# Interface edits in an antibody Fv against acylphosphatase

The target is an acylphosphatase from the Terrabacteria group.

Target sequence: MDDSQESNQQIEATVYGLVQGVGFRATTLDQARALGITGWVRNLPDSTVRVLAQGSAKDLESLIAFLHQGPVGARVDRVAVEWTSIDQKYDTFTIGYRP

Starting Fv, numbered sequentially along each chain: VH: QVQLQESGPGLVKPSETLSLTCTVSGGSISRGSYFWGWIRQPPGKGLEWIGSILYAGTTFYNPSLKSRVTISVDTSKNQFSLKMNSMTAADTAVYYCARLPGYIIKRPNKRDSDDLGYWGQGTLVTVSS VL: QSALTQPPSVSGAPGQRVAISCTGSSANNLAGRLVHWYQQLPRTAPKLLIYGNDIRQSGVPDRFSGSQSGTSASLVITGLQPEDEADYFCQSLEGSSLVFVFGTGTKVTVL

Computed backbone of the complex, before any changes:
Amino acid sequence: MDDSQESNQQIEATVYGLVQGVGFRATTLDQARALGITGWVRNLPDSTVRVLAQGSAKDLESLIAFLHQGPVGARVDRVAVEWTSIDQKYDTFTIGYRP
Amino acid sequence: QVQLQESGPGLVKPSETLSLTCTVSGGSISRGSYFWGWIRQPPGKGLEWIGSILYAGTTFYNPSLKSRVTISVDTSKNQFSLKMNSMTAADTAVYYCARLPGYIIKRPNKRDSDDLGYWGQGTLVTVSS
Amino acid sequence: QSALTQPPSVSGAPGQRVAISCTGSSANNLAGRLVHWYQQLPRTAPKLLIYGNDIRQSGVPDRFSGSQSGTSASLVITGLQPEDEADYFCQSLEGSSLVFVFGTGTKVTVL
């Protein structure tokens, strides 16, 4: 498989546990930027953290591993991940607020 | 139907390196919710996870074994492999390769609705002089 | 890494119901986690029965069911059949390290 074909991959992940109010979004932003990943991270009303991330399969797998660990102070119980189609291309990685 | 088959030596001398390969057929090593793992079972005992690898090469290891284990994947050969250094008699076990559920994904289509768990038949590895 | 605790054995007559519990340690309980169940017939490889707490793999009869409640998980076999005699293992991911943890195993005997 060609590396250029893998650079346009996308995941959507939901992080469960004690994951809000512990710096999760800020740390995810730092990790995504270090990996060259674009997309967004946000808190959801059900106390989960939601991530949409675009990048190479390898970089996305590295982000998935980070999401399972989380920042110091978090307790990650599980991460649900879906590999999805890209409807909208993102140029940066941001912290978002959506319902 | 996806099938996994272990191959490698059944006898290893103490201090030597175990090298096993898992060949996947009837399906492919591809992205998704699958962890491609190695598990061992000492005779008469329970199951111990050794480590897993994802499609693009990201690895996860049992902390108690991490210092001597390397798992790799070759998607062009549809194989993944285990190397375990410094073998001792305590490492005698049946070694399995498996496709394991690691994180749950919605089942969007046919490919993601394939069954998650397939195991090889296992290969006995004996560590003896 | 700590194994998940299961009873060493359970038994039942054909047609009866048996249940197998799976619990983590006080430090690594199963609350909020997903549990998978495997059947291992004598001298064979384990076979996935239930994944994601309660989802049966294809070909698994509906007399097998799984659930997760609070800090523990359970596999229930109703209408017990002679071919259900096997070892059963639970499995989950431990915390933030992606460590796969298997249960200690339960032998089901059909009387």
């Amino acid at each position: 498989m060609d590396d250029s074909q893998e650079s346009n991959q996308q995941i959507e992940a939901t992080v469960y546990g004690l994951v809000q109010g512990v710096g999760f979004r800020a740390t995810t932003l730092d990790q995504a930027r270090a990996l060259g990943i674009t997309g967004w991270v946000r808190n959801l009303p059900d106390s989960t953290v939601r991530v949409l991330a675009q990048g190479s399969a390898k970089d996305l797998e590295s982000l998935i591993a980070f999401l399972h660990q989380g920042p110091v102070g978090a307790r990650v119980d599980r991460v649900a991940v879906e590999w999805t189609s890209i409807d909208q291309k993102y140029d940066t990685f941001t912290i978002g607020y959506r319902p | 139907q996806v099938q996994l088959q272990e191959s490698g030596p059944g006898l290893v001398k103490p201090s030597e390196t175990l090298s096993l390969t898992c060949t996947v057929s009837g399906g492919s090593i591809s992205r998704g919710s699958y962890f491609w793992g190695w598990i061992r079972q000492p005779p008469g005992k329970g199951l111990e996870w050794i480590g897993s690898i994802l499609y693009a090469g990201t690895t996860f290891y049992n902390p108690s074994l991490k210092s001597r284990v390397t798992i790799s994947v070759d998607t062009s050969k549809n194989q993944f492999s285990l190397k375990m250094n410094s073998m001792t008699a305590a490492d005698t076990a049946v070694y399995y390769c498996a496709r394991l559920p690691g994180y749950i994904i919605k089942r969007p289509n046919k490919r993601d609705s394939d069954d998650l768990g397939y195991w090889g038949q296992g290969t006995l590895v004996t560590v003896s002089s | 890494q700590s194994a998940l605790t299961q009873p060493p054995s359970v038994s039942g007559a054909p047609g009866q119901r048996v249940a197998i519990s799976c619990t983590g340690s006080s430090a690594n309980n199963l609350a909020g986690r997903l549990v998978h169940w495997y059947q291992q017939l004598p001298r064979t490889a384990p076979k996935l029965l239930i994944y994601g707490n309660d989802i049966r793999q294809s070909g698994v009869p509906d007399r097998f069911s799984g659930s997760q409640s609070g800090t523990s998980a359970s596999l229930v076999i109703t209408g017990l059949q002679p071919e259900d005699e096997a070892d059963y293992f639970c499995q989950s991911l431990e915390g933030s390290s992606l460590v796969f943890v298997f249960g200690t195993g339960t032998k089901v005997t059909v009387l």

All structures and binding effects described here are computed rather than measured.

## 1. Light G95A and light S96Q

With light G95A and light S96Q, both in CDR-L3, predicted affinity rises sharply over the starting design. Light G95 only grazes target H68 and V76, whereas alanine packs against V76, plausibly because its methyl group suits this nonpolar strand residue. Light S96 rests on target Q69, and the longer glutamine exchanges that contact for faint ones with target H68, Q69, A74 and V76. This variant alone cannot divide the credit. It becomes the incumbent, and both edits are carried forward.

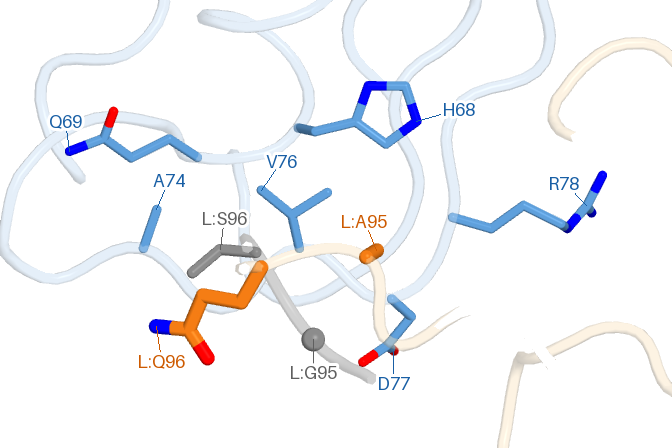
Light G95A and S96Q near target H68, Q69, A74 and V76, with old side chains gray, new ones orange and target residues blue. In every panel, a dashed line is a polar contact in that particular model; the text counts only contacts that most of the models share.

## 2. Light A95G

Light A95G restores the glycine while keeping light Q96, and predicted affinity falls. Packing on target V76 fades to a glancing contact, and elsewhere heavy Y55 loses its packing on target A57. The alanine therefore contributes in its own right, perhaps by covering V76 and making the loop less flexible. The incumbent keeps light A95.

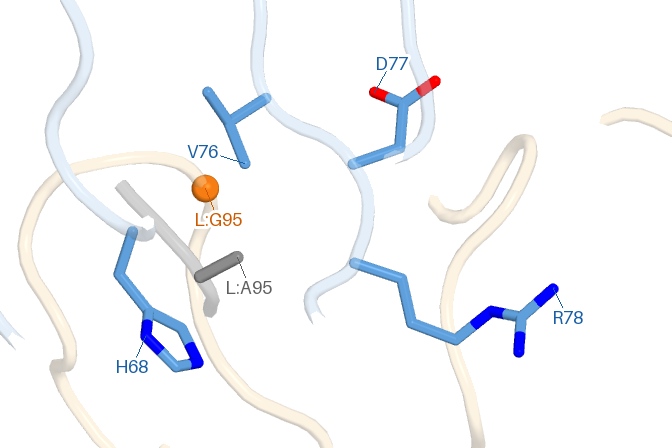
Light A95G beside target H68, V76, D77 and R78.

## 3. Light L34S

The CDR-L1 edit light L34S makes predicted affinity fall steeply. In the incumbent, the leucine lies against target R78, whose side chain offers a nonpolar stretch as well as a charged tip. Serine is probably too short and polar to take over this packing, although the variant has no reliably placed complex to confirm that. The leucine stays.

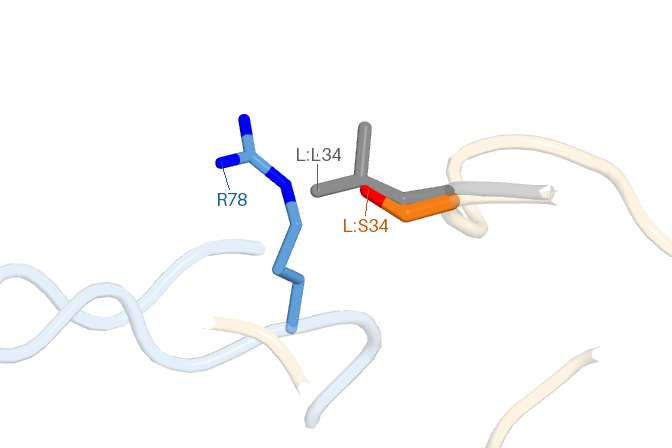
Light L34S beside target R78, overlaid on the incumbent's pose.

## 4. Heavy L54Y and light Q96L

When heavy L54Y is combined with light Q96L, predicted affinity falls far below the incumbent's. Heavy L54, in CDR-H2, packs against target E61 on a helix, while light Q96 skims target H68, Q69, A74 and V76. The variant's binding geometry is uncertain. A tyrosine ring may crowd E61, and leucine gives up the glutamine's capacity for hydrogen bonds, so either edit could be responsible. Neither is kept.

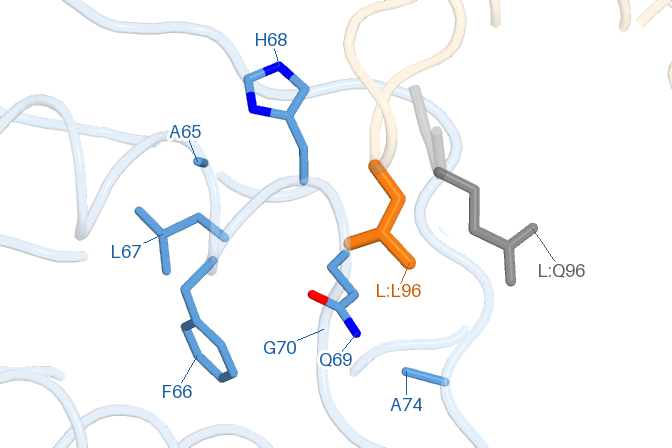
Light Q96L on the incumbent's pose, near target A65, H68, Q69 and A74.

## 5. Heavy R31T and light R33G

Heavy R31T in CDR-H1 and light R33G in CDR-L1 bring a large fall in predicted affinity. In the incumbent, heavy R31 forms a salt bridge with target D2, and light R33 just reaches target D77. Both edits thus remove a positive charge near an aspartate. That is a plausible cost, but the new contacts cannot be assigned with confidence and the two effects cannot be separated. Both arginines remain.

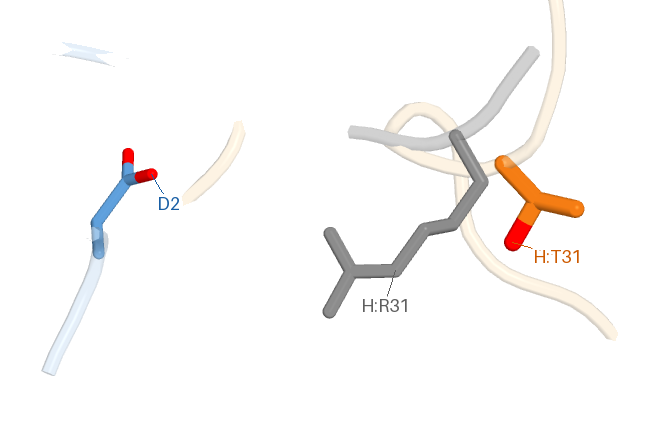
Heavy R31T shown with target D2.

## 6. Heavy Y55W and light L98Y

This variant carries heavy Y55W and light L98Y, and its predicted affinity falls sharply. Heavy Y55 packs against target S4 and A57 and hydrogen-bonds through its backbone to target E61. Light L98, in CDR-L3, sits on the target's helical residues A65 and H68. Each replacement is bulkier and might overfill its site, though no dependable pose shows whether either does. The incumbent stands.

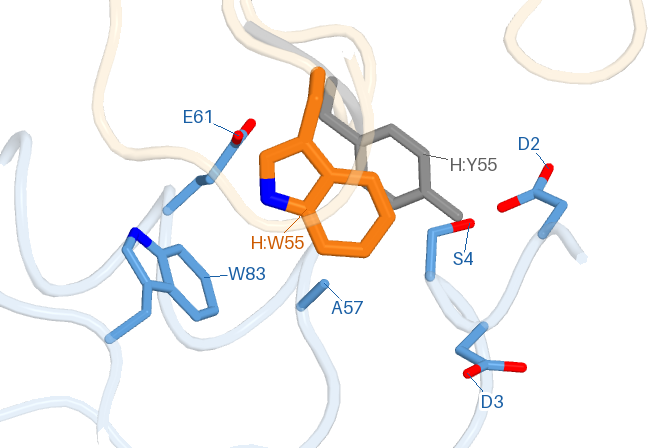
Heavy Y55W among target S4, A57, E61 and W83.

## 7. Heavy L54S and light G32R

Pairing heavy L54S with light G32R causes predicted affinity to fall by a wide margin. Serine would offer less surface to target E61 than heavy L54 does. Light G32 lies at the edge of contact with target D77 and R78, so an arginine there would bring bulk and positive charge near both an acidic and a basic residue. These remain conjectures because the complex is poorly defined, and both edits are dropped.

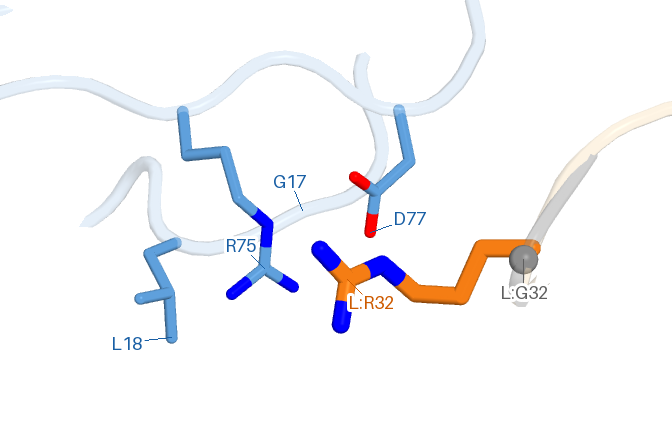
Light G32R superposed on the incumbent's pose, with target G17, L18, R75 and D77.

## 8. Heavy A56S

With heavy A56S alone, in CDR-H2, predicted affinity falls steeply. The alanine nestles among target A57, K58 and E61, and its backbone hydrogen-bonds to E61. Serine adds only a hydroxyl, yet the variant cannot be placed reliably on the target. A reasonable inference is that this snug site has little room for the extra atom, or no partner to compensate for burying a polar group. Alanine is retained.

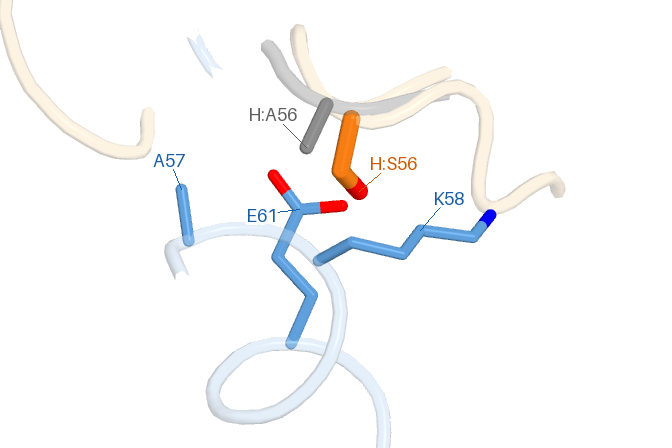
Heavy A56S on the incumbent's pose, beside target A57, K58 and E61.

## 9. Heavy G32S and heavy G57S

Heavy G32S in CDR-H1 and heavy G57S in CDR-H2 together produce a large fall in predicted affinity. The first glycine only brushes target W83 and the second target E61, and the serines' contacts are undetermined, so contacts explain little here. One or both loops may need a backbone conformation that glycine adopts more easily than other residues. The incumbent keeps both glycines.

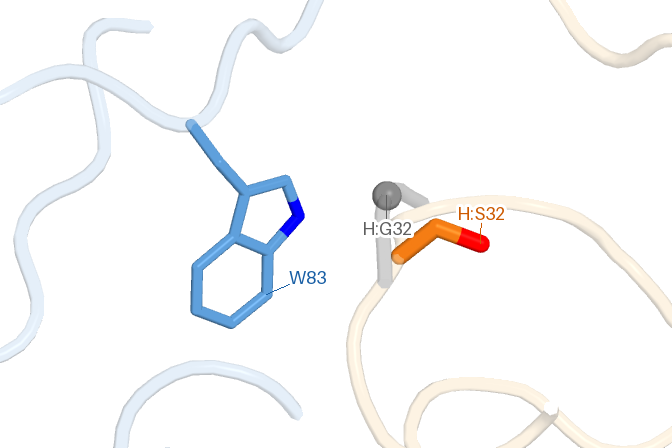
Heavy G32S next to target W83, overlaid on the incumbent's pose.

## 10. Heavy L54Y and heavy Y103V

For heavy L54Y with heavy Y103V, predicted affinity falls sharply. Heavy Y103, in CDR-H3, spans target I64 and H68 on the helix and V81 on a strand, a reach that valine is unlikely to match. However, the tyrosine at heavy 54, beside target E61, also appears in variant 4 and could account for the loss. No trustworthy pose distinguishes these explanations, and neither edit is adopted.

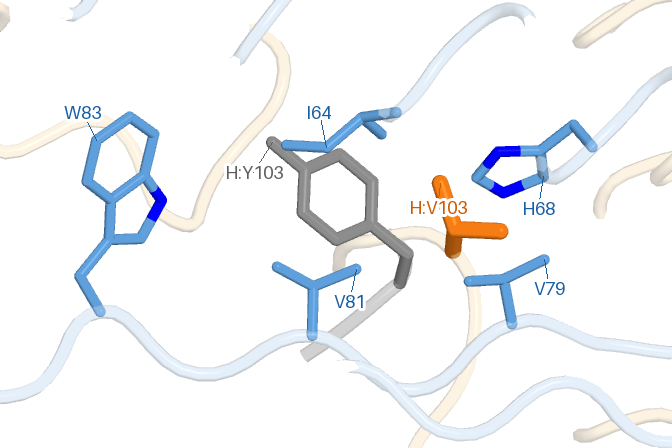
Heavy Y103V on the incumbent's pose, with target I64, H68, V79 and V81.

## 11. Heavy A56S and heavy T58N

Heavy A56S is next joined by heavy T58N, and predicted affinity falls far below that of the incumbent. Heavy T58 packs against target E61 and hydrogen-bonds to it through both backbone and side chain. Asparagine might not reproduce that geometry, but its placement is unresolved. Since heavy A56S is very costly by itself in variant 8, the result says little about the asparagine. Both edits are discarded.

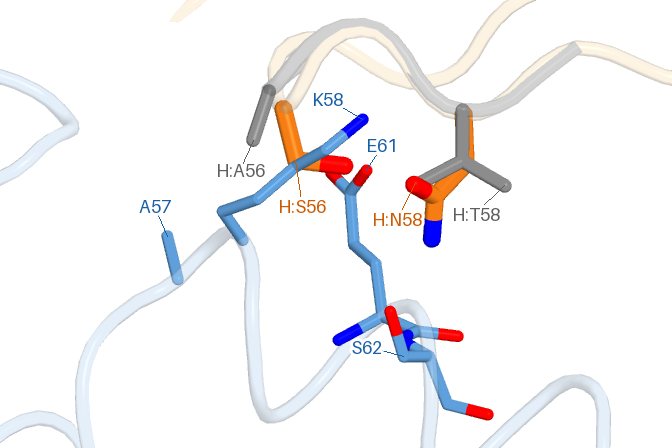
Heavy A56S and T58N superposed on the incumbent's pose, near target A57, K58, E61 and S62.

## 12. Heavy G32R and light R33L

With heavy G32R and light R33L, there is a steep fall in predicted affinity. The original residues make only marginal contacts, heavy G32 with target W83 and light R33 with target D77, and the variant has no well-defined pose. The contacts therefore do not explain a loss of this size. Variants 5 and 9 each alter one of these positions and fare similarly, but neither position is tested alone. The incumbent is unchanged.

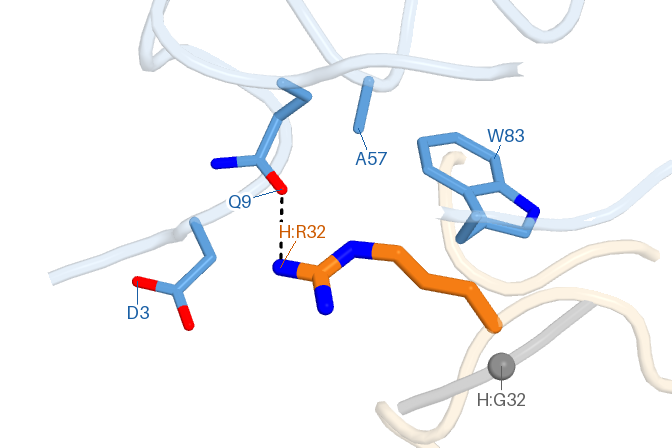
Heavy G32R with target D3, Q9, A57 and W83.

## 13. Heavy G57W

The single edit heavy G57W makes predicted affinity fall sharply. The glycine scarcely meets target E61, but it lies between heavy A56 and T58, which both hydrogen-bond to that glutamate. Tryptophan may distort this turn or collide with the target helix, although the modelled complex is too uncertain to tell. Glycine stays.

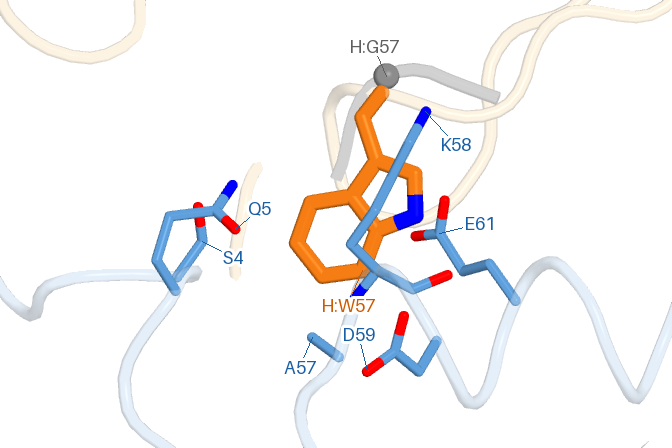
Heavy G57W on the incumbent's pose, near target A57, K58, D59 and E61.

## 14. Heavy Y103W

With the single edit heavy Y103W, predicted affinity rises. Tryptophan preserves the tyrosine's packing on target I64, H68 and V81, extends it to A80, and adds a hydrogen bond to H68. The larger ring appears to cover more of the mostly nonpolar surface between helix and strand, while its NH offers a possible donor to the histidine.

Elsewhere, heavy I105 gains packing on target E82 and light A95 on target D77, while heavy Y55 no longer packs against target S4. The variant becomes the incumbent, adding heavy W103 to light A95 and Q96.

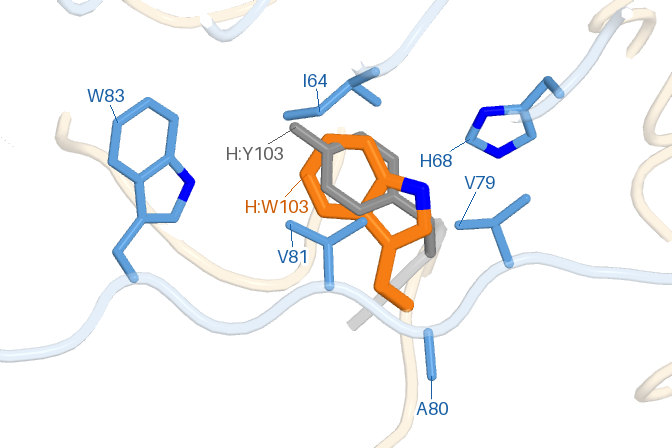
Heavy Y103W among target I64, H68, A80 and V81.

## 15. Heavy L54I and light L93V

Heavy L54I and light L93V lead to a large fall in predicted affinity. Heavy L54 rests against target E61, whereas light L93, in CDR-L3, only grazes target H68. Both replacements remain hydrophobic but branch closer to the backbone, which suggests that shape matters at one or both sites. The variant gives no reliable contacts to test this idea, and both leucines are kept.

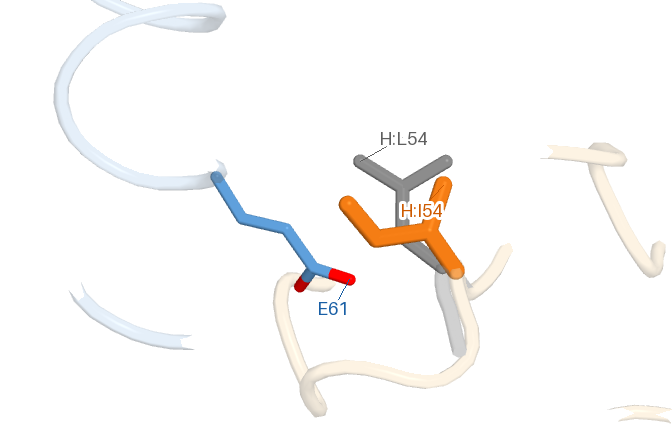
Heavy L54I beside target E61, overlaid on the incumbent's pose.

## 16. Heavy S33G and heavy Y55F

When heavy S33G is combined with heavy Y55F, predicted affinity rises. Heavy S33, in CDR-H1, has no consistent target contact, while the glycine lightly touches target W83. Phenylalanine at heavy 55 retains the packing on target A57 and the backbone hydrogen bond to E61, and now also packs against W83. Trimming the two polar side chains may let these aromatic rings meet, though neither edit can be credited alone.

The gain comes even though heavy R31 loses a hydrogen bond to target Q9 and packing on W83, and light A95 loses packing on target D77. Both edits pass into the new incumbent.

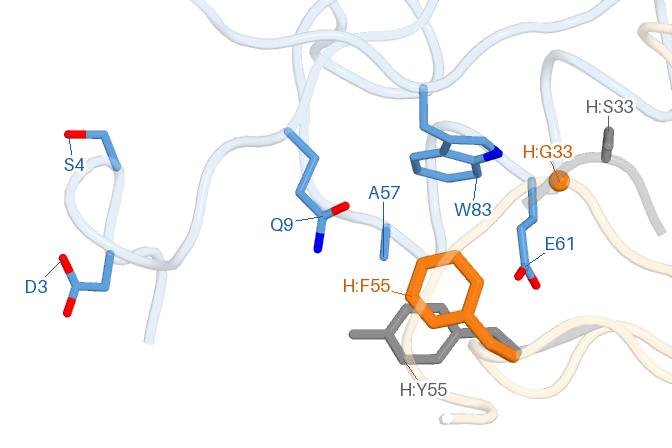
Heavy S33G and Y55F near target Q9, A57, E61 and W83.

## 17. Light A95G and light Q96S

Light A95G and light Q96S return CDR-L3 to its starting sequence, and predicted affinity falls steeply. In this incumbent, light A95 packs against target V76. Light Q96 is more engaged than in variant 1, hydrogen-bonding to the backbone of target Q69 and packing on R75 and V76. The shorter residues probably cannot maintain these contacts, although their placement is uncertain. The loss is greater than for light A95G alone in variant 2, which suggests a role for the glutamine, but the backgrounds differ. The incumbent is retained.

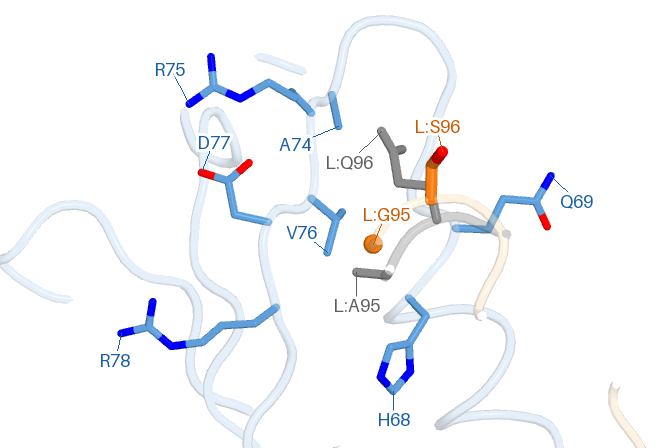
Light A95G and Q96S with target H68, Q69, R75 and V76.

## The final design and the target's preferences

The best design overall is variant 16, which carries heavy S33G, Y55F and Y103W together with light G95A and S96Q. Its predicted affinity is far above that of the starting Fv, and its interface is modelled with confidence.

Final sequence: VH: QVQLQESGPGLVKPSETLSLTCTVSGGSISRGGYFWGWIRQPPGKGLEWIGSILFAGTTFYNPSLKSRVTISVDTSKNQFSLKMNSMTAADTAVYYCARLPGWIIKRPNKRDSDDLGYWGQGTLVTVSS VL: QSALTQPPSVSGAPGQRVAISCTGSSANNLAGRLVHWYQQLPRTAPKLLIYGNDIRQSGVPDRFSGSQSGTSASLVITGLQPEDEADYFCQSLEAQSLVFVFGTGTKVTVL

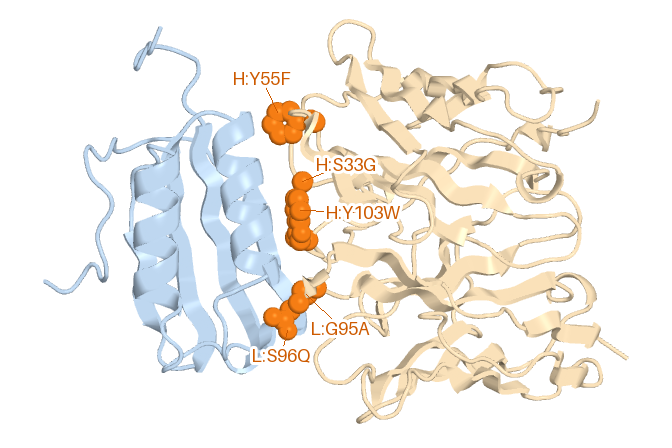
The whole final complex, with the target pale blue, the binder pale orange and side chains that differ from the start as orange spheres.

The predictions favor a binder that covers both the target's helical face from A57 to Q69 and the strand residues from R75 to W83. On the helix, target E61 takes backbone hydrogen bonds from heavy F55, A56 and T58, a side-chain bond from heavy T58, and packing from heavy L54. Single edits support a compact turn here, with alanine preferred to serine at heavy 56 and glycine to tryptophan at heavy 57. Phenylalanine at heavy 55, in company with glycine at heavy 33, is favored beside target A57 and W83.

Between helix and strand, the predictions favor a large aromatic at heavy 103, where tryptophan covers target I64, A80 and V81 and hydrogen-bonds to H68. On the light chain, they favor leucine at 34 against target R78, a small nonpolar alanine at 95 against target V76 and, less certainly, a long polar glutamine at 96 that reaches the backbone of target Q69. Light L98 adds hydrophobic packing on target A65 and H68.

The clearest changes to avoid are added polarity at heavy 56, great bulk at heavy 57, and loss of nonpolar packing at light 34 or 95. Predicted affinity also falls whenever heavy R31, G32, L54 or T58, or light G32, R33, L93 or L98, is replaced. Those positions are edited only in pairs, so keeping them is prudent, but their individual requirements remain unresolved.